# Shaping a nanobody to a cyanobacterial coiled-coil protein

A tryptophan stands out among the many charged and polar side chains where our starting nanobody meets its target, a coiled coil domain-containing protein from Cyanophyceae.

Target sequence: MATQTPEQLPKLPSADQRDAYEAKVNAELDKLNARIEEFKAKADQAKADAEINYHSTVEELTSRRDALLAKWEEMNNAGEAAWQDLQTGFETAWNELAKSFETAAQHFNK

Starting nanobody: QVQLVESGGGLVQAGGSLRLSCAASGSTSNISTMGWYRQAPGKQRELVAAIIFKYALKYADSVKGRFTLSRDNAKNTVYLQMNSLKPEDTAVYYCNVRKRGDYWGQGTQVTVSS

Predicted complex (target, then binder):
Amino acid sequence: MATQTPEQLPKLPSADQRDAYEAKVNAELDKLNARIEEFKAKADQAKADAEINYHSTVEELTSRRDALLAKWEEMNNAGEAAWQDLQTGFETAWNELAKSFETAAQHFNK
Amino acid sequence: QVQLVESGGGLVQAGGSLRLSCAASGSTSNISTMGWYRQAPGKQRELVAAIIFKYALKYADSVKGRFTLSRDNAKNTVYLQMNSLKPEDTAVYYCNVRKRGDYWGQGTQVTVSS
């Protein structure tokens, strides 16, 4: 999946749809983490091949993932009105991570 | 709706080890955070270690390198391995689970004698 960018998130659903939205975002985070683990494996093999730049790319992806998880955790514990206030910041962080994945894919797939 | 069962506390000499466990049951889907806090007498409850969404680990500076948090996702259980214990680690340790708010265990006493 050479163009594996996280899917664009939908707008916040109604209160009765919040559980489904959270489940979808959690599934996308699992896919994102699995992709980071693939890049880590490639970076570890690159040490053997004397290519070191892959580790800094993995560190950036991991840092952005952790920042995104902190925002997602904050949203998950917010009341419904605060959820809406937080969603824009989360979507911004998600899109920034997606751009970082595009950059990383270019490094690792070529 | 989330029930927590803690175990593993006790009395230990300085330099010793303990392993705490906390099992979550009930409505455990979409748990965002699992971890441990502690509270010594007369002090505020403080974070010890947490794991956010299975991947992001966070530790208090005072326990880094000595304590290790791990999670068994299939059992919804977290473990805190506490090595090189010091008297200042003496506290009641509380399991914490976050799912649209906080759930707390009843606490387990850890006492480290010099």

All structures and outcomes here are computed, with designs judged at the modelled interface, and nothing is measured. Numbering runs sequentially along each chain, without an antibody scheme. Each step changes the nanobody and compares the result with the parent, the best design so far.

## Step 1: I52Y

Q: Will I52Y let the binder engage the target more strongly?

A: No, less strongly, the prediction says. In CDR2, Ile52 rests against target Leu69 and Glu73. Tyrosine keeps only Glu73, and binder Ala56 leaves target Asp66, suggesting that the larger ring fits poorly. Isoleucine stays.

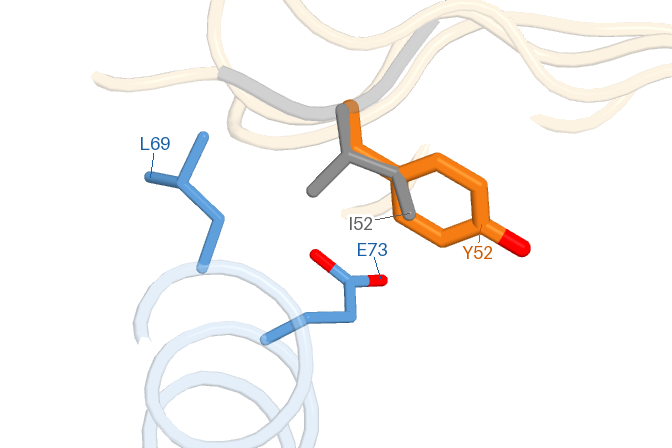
I52Y near Leu69 and Glu73, with the old side chain gray, the new one orange and target residues blue. Here and below, any dashes link polar atoms that lie close in one sampled model; only those that persist from model to model count as bonds in the text.

## Step 2: R100K

Q: Does R100K affect how the binder binds?

A: It doesn't appear to in the model. Arg100, in CDR3, forms salt bridges with target Asp19 and Glu22. Lysine keeps the Glu22 bridge and adds a hydrogen bond to the backbone of target Asn76, perhaps offsetting the loss. Arginine stays.

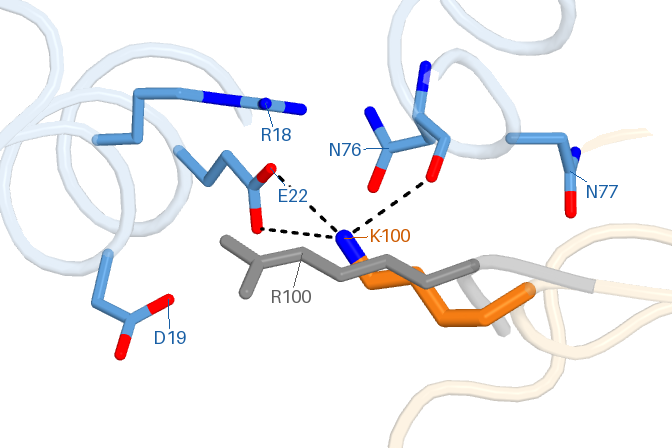
R100K with target Arg18, Asp19, Glu22, Asn76 and Asn77.

## Step 3: Y55W

Q: Briefly: Y55W and binding?

A: Predicted to impair it. Like Tyr55 in CDR2, tryptophan hydrogen-bonds to target Asp30 and touches Asn33 and Leu69, and it also reaches Leu29 and Arg65. However, binder Ser32 loses its bond to target Asn77, and binder Ile52 leaves Leu69. The extra bulk may unsettle other contacts, and tyrosine stays.

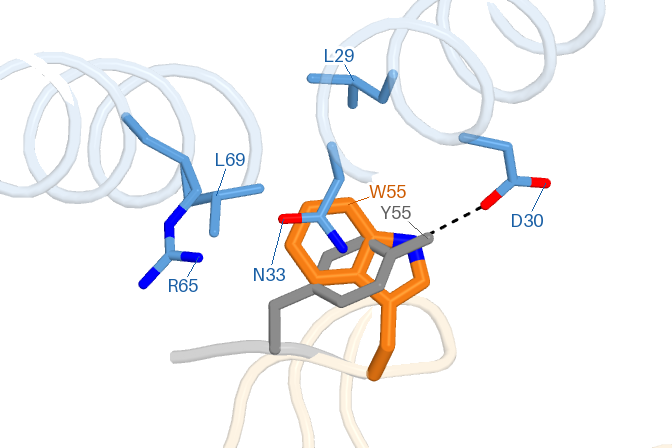
Y55W with target Leu29, Asp30, Asn33, Arg65 and Leu69.

## Step 4: F53Y

Q: What is the net effect of F53Y?

A: A net gain in predicted binding. Phe53, in CDR2, lies against target Leu69, Trp72, Glu73 and Asn76. Tyrosine keeps Leu69 but otherwise turns to Asn26, Leu29 and Asp30, hydrogen-bonding to Asp30 and the Asn26 backbone. The added hydroxyl probably anchors the ring there. This variant becomes the parent.

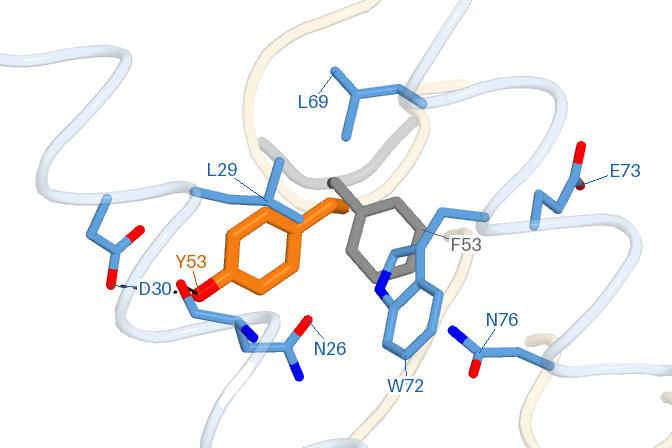
F53Y with target Asn26, Leu29, Asp30, Leu69, Trp72, Glu73 and Asn76.

## Step 5: Y55H

Q: Suppose Y55H is introduced. What happens to binding?

A: It is expected to weaken. Histidine gains a hydrogen bond to target Asn33 but gives up tyrosine's Asp30 bond and Leu69 contact, perhaps for lack of reach. Binder Tyr53 also shifts from target Asn26 toward Trp72. The parent stands.

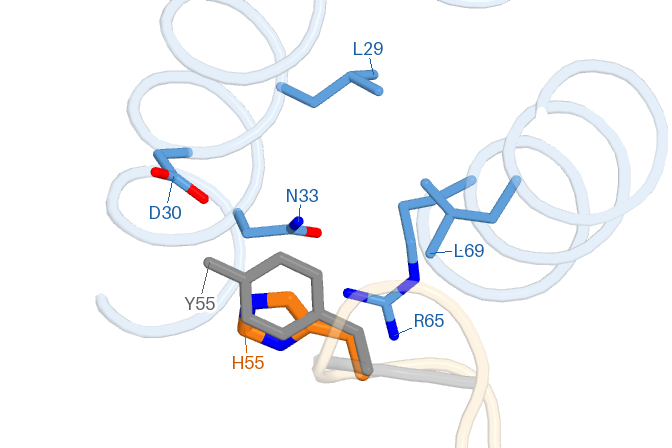
Y55H with target Leu29, Asp30, Asn33, Arg65 and Leu69.

## Step 6: Y55K

Q: Will Y55K give stronger engagement?

A: No, predicted binding is much weaker. Of tyrosine's target partners, Asp30, Asn33, Arg65 and Leu69, lysine retains only Asn33. A flexible charged chain seems a poor substitute for a ring that both packs and hydrogen-bonds. Tyrosine stays.

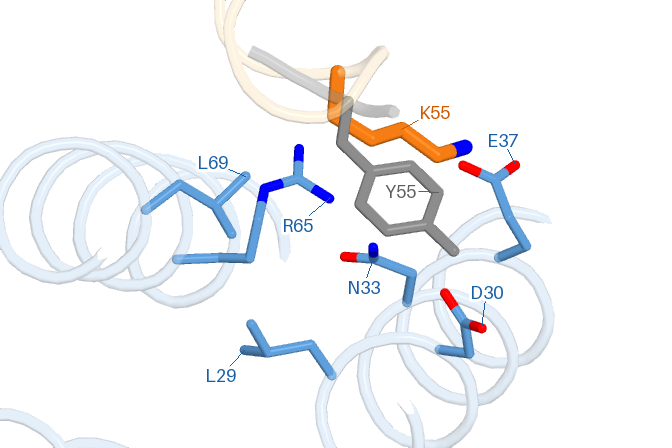
Y55K with target Leu29, Asp30, Asn33, Glu37, Arg65 and Leu69.

## Step 7: A56I

Q: Does A56I affect binding?

A: It seems to: modelled binding weakens sharply. Isoleucine touches target Asp66 and Leu69, just as alanine does at this CDR2 position. Yet binder Ile52 loses Leu69, and binder Tyr53 loses its bond to target Asn26. The branched chain probably crowds the loop, and alanine stays.

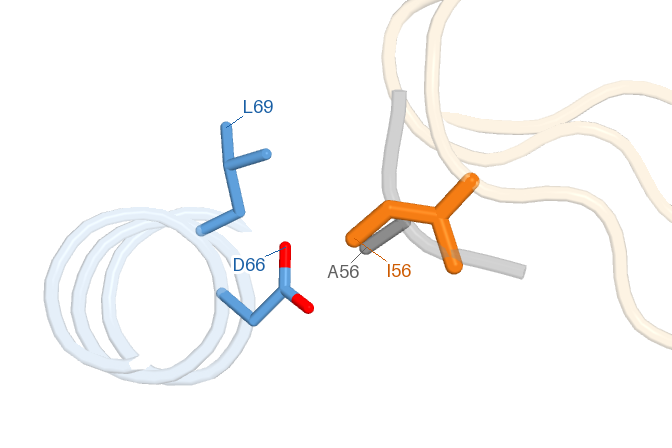
A56I beside target Asp66 and Leu69.

## Step 8: K54N

Q: Briefly: K54N and binding?

A: It impairs predicted binding. Lys54, in CDR2, forms a salt bridge with target Asp30, whereas the shorter, neutral asparagine finds no lasting partner. Binder Tyr53 also loses its Asp30 bond, so lysine may help hold this cluster together. The change is dropped.

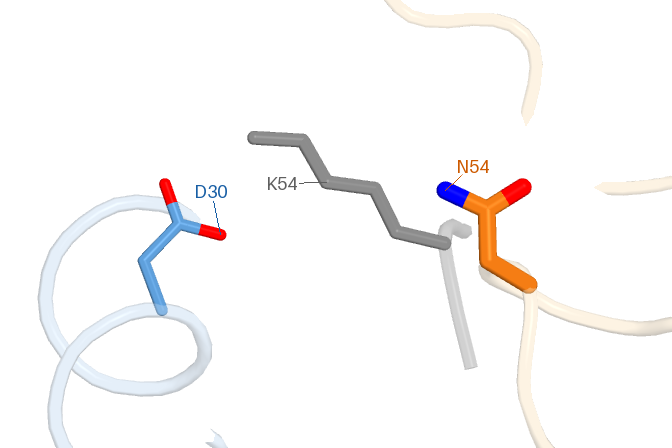
K54N near target Asp30.

## Step 9: N30M

Q: What is the net effect of N30M?

A: A net loss in computed binding. The binder's Asn30, in CDR1, touches target Glu22 and hydrogen-bonds to Asn26. Methionine trades both for contact with Ala23, suggesting that this spot suits a polar amide better. Asparagine stays.

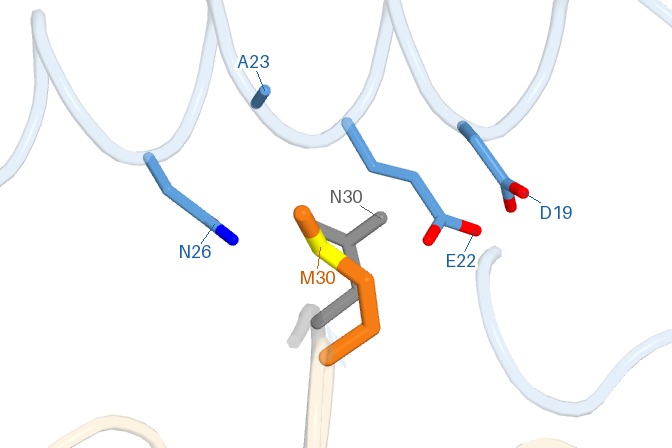
N30M with target Asp19, Glu22, Ala23 and Asn26.

## Step 10: K54Y

Q: Suppose K54Y is introduced. What happens?

A: Binding is expected to fall steeply. Tyrosine only grazes target Asp30, lysine's salt-bridge partner, and binder Tyr53 loses its bond to the target's Asn26 backbone. As with asparagine, the missing positive charge is a likely cause. Lysine stays.

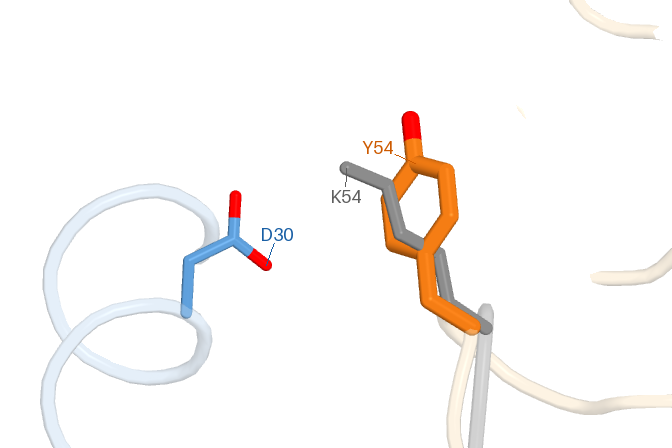
K54Y near target Asp30.

## Step 11: G101L

Q: Will G101L let the binder hold more strongly?

A: No, less strongly in the model. The backbone of Gly101, in CDR3, hydrogen-bonds to target Asn77, while leucine makes no consistent contact. Glycine may permit a backbone shape that leucine disfavors, and it stays.

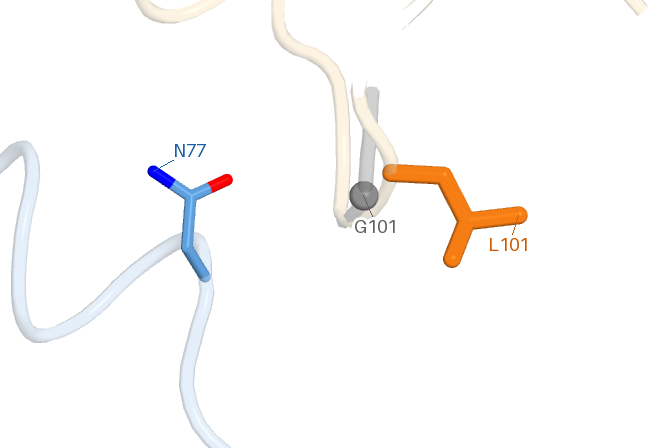
G101L near target Asn77.

## Step 12: K99N

Q: Does K99N affect binding?

A: It seems to: predicted binding weakens. Lys99, in CDR3, only brushes target Asn77, and asparagine has no stable contact. That small difference hardly explains the result. The effect may be indirect, since binder Asn30 loses its bond to target Asn26. Lysine stays.

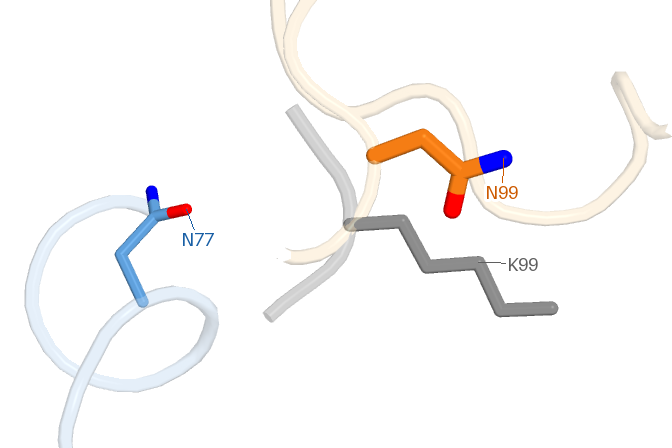
K99N near target Asn77.

## Step 13: A56G

Q: Briefly: A56G and binding?

A: Predicted to impair it. Without alanine's methyl group, contact with target Asp66 and Leu69 nearly vanishes. Taken with A56I, this suggests a space that suits a methyl group but little more. Alanine stays.

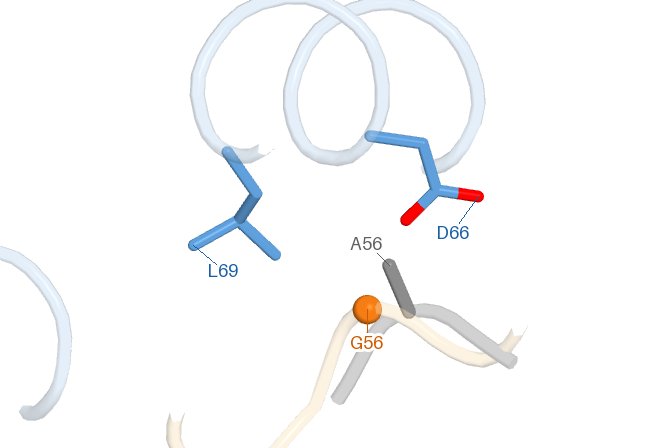
A56G beside target Asp66 and Leu69.

## Step 14: Y53L

Q: What is the net effect of Y53L?

A: A large net loss in predicted binding. Leucine still touches target Asn26, Leu29 and Leu69 but lacks tyrosine's hydrogen bonds, and binder Ser32 and Arg100 lose their bonds to target Asn77. As with phenylalanine, nonpolar packing alone seems to offer less. Tyrosine stays.

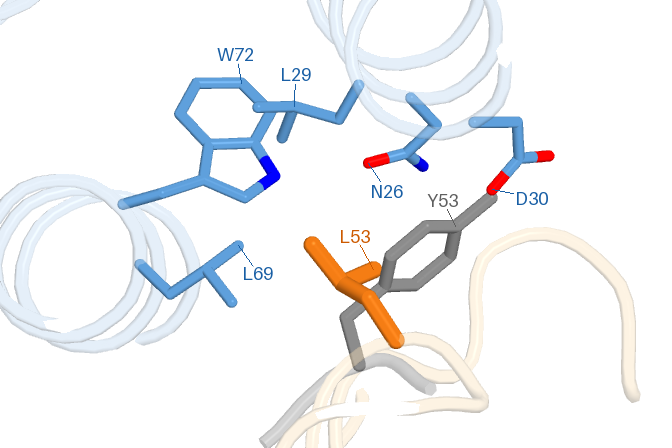
Y53L with target Asn26, Leu29, Asp30, Leu69 and Trp72.

## Step 15: R98K

Q: Suppose R98K is introduced. What happens?

A: Binding would likely improve, according to the model. Arg98, in CDR3, forms a salt bridge with target Glu73, whereas lysine lies against Glu73 and Asn77. Binder Lys58 takes over the bridge, and binder Thr33 gains packing against Glu73. The slimmer side chain may give them room. This variant becomes the parent.

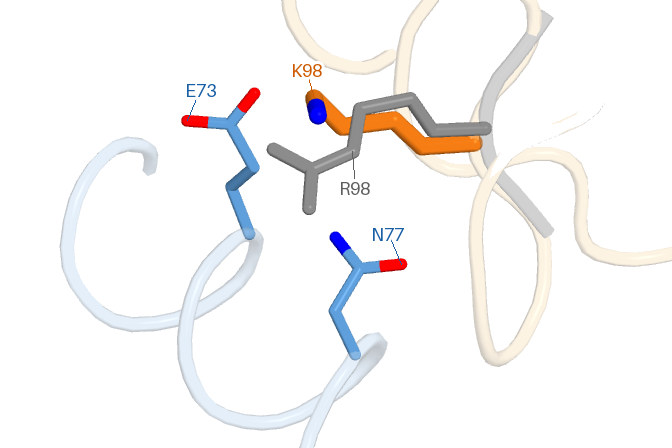
R98K beside target Glu73 and Asn77.

## Step 16: R100W

Q: Will R100W give stronger engagement?

A: No, predicted binding is far weaker. Arginine lies against target Arg18 and pairs with Asp19 and Glu22. Tryptophan cannot be placed reliably, so its contacts are uncertain. Since lysine is tolerated, losing the charge is a plausible cause, though bulk may matter too. Arginine stays.

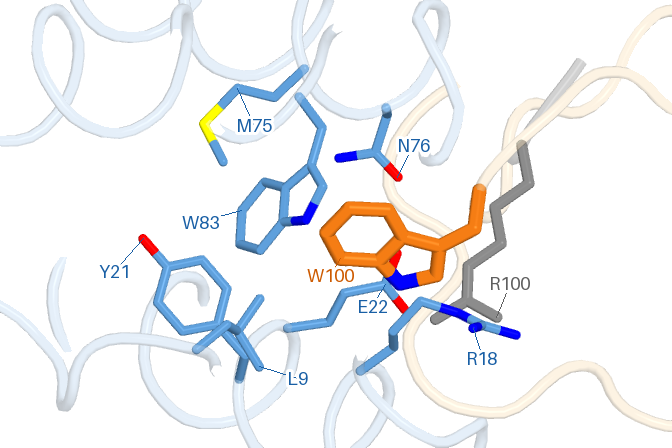
R100W with target Leu9, Arg18, Tyr21, Glu22, Met75, Asn76 and Trp83.

## The resulting design

The best design carries F53Y+R98K. Its predicted binding is far better than that of the starting nanobody, although the modelled interface is only moderately certain.

Final sequence: QVQLVESGGGLVQAGGSLRLSCAASGSTSNISTMGWYRQAPGKQRELVAAIIYKYALKYADSVKGRFTLSRDNAKNTVYLQMNSLKPEDTAVYYCNVKKRGDYWGQGTQVTVSS

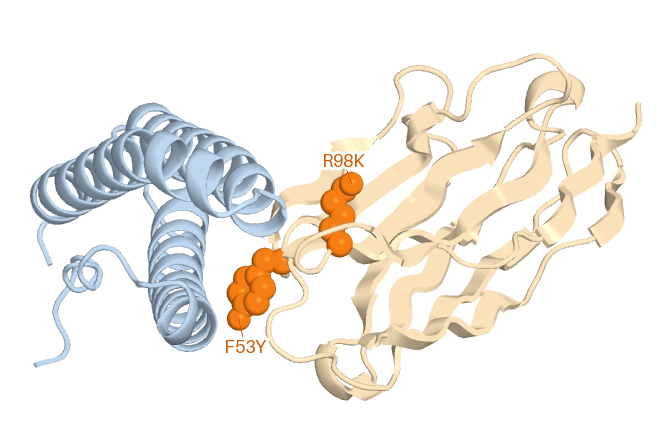
The final complex, with the target pale blue, the binder pale orange and the side chains that differ from the start as orange spheres.

## What this target wants

The predictions favor a CDR2 built around target Asp30 and Leu69. Binder Tyr53 and Tyr55 each combine ring packing with a hydrogen bond to Asp30, and Lys54 adds a salt bridge. Beside Leu69, they favor the compact nonpolar side chains of binder Ile52 and Ala56.

Elsewhere, they favor a positive side chain at binder position 100, facing target Asp19 and Glu22, and lysine at 98, with Lys58 pairing with target Glu73. Binder Asn30 and the Gly101 backbone supply hydrogen bonds to target Asn26 and Asn77, respectively, and Lys99 is preferred to asparagine for less obvious reasons.

The predictions disfavor extra bulk at binder positions 52, 55, 56 and 101, smaller or ringless replacements at 55, and glycine at 56. They also disfavor removing the charge at 54 or 100, or placing purely nonpolar side chains at 30 or 53.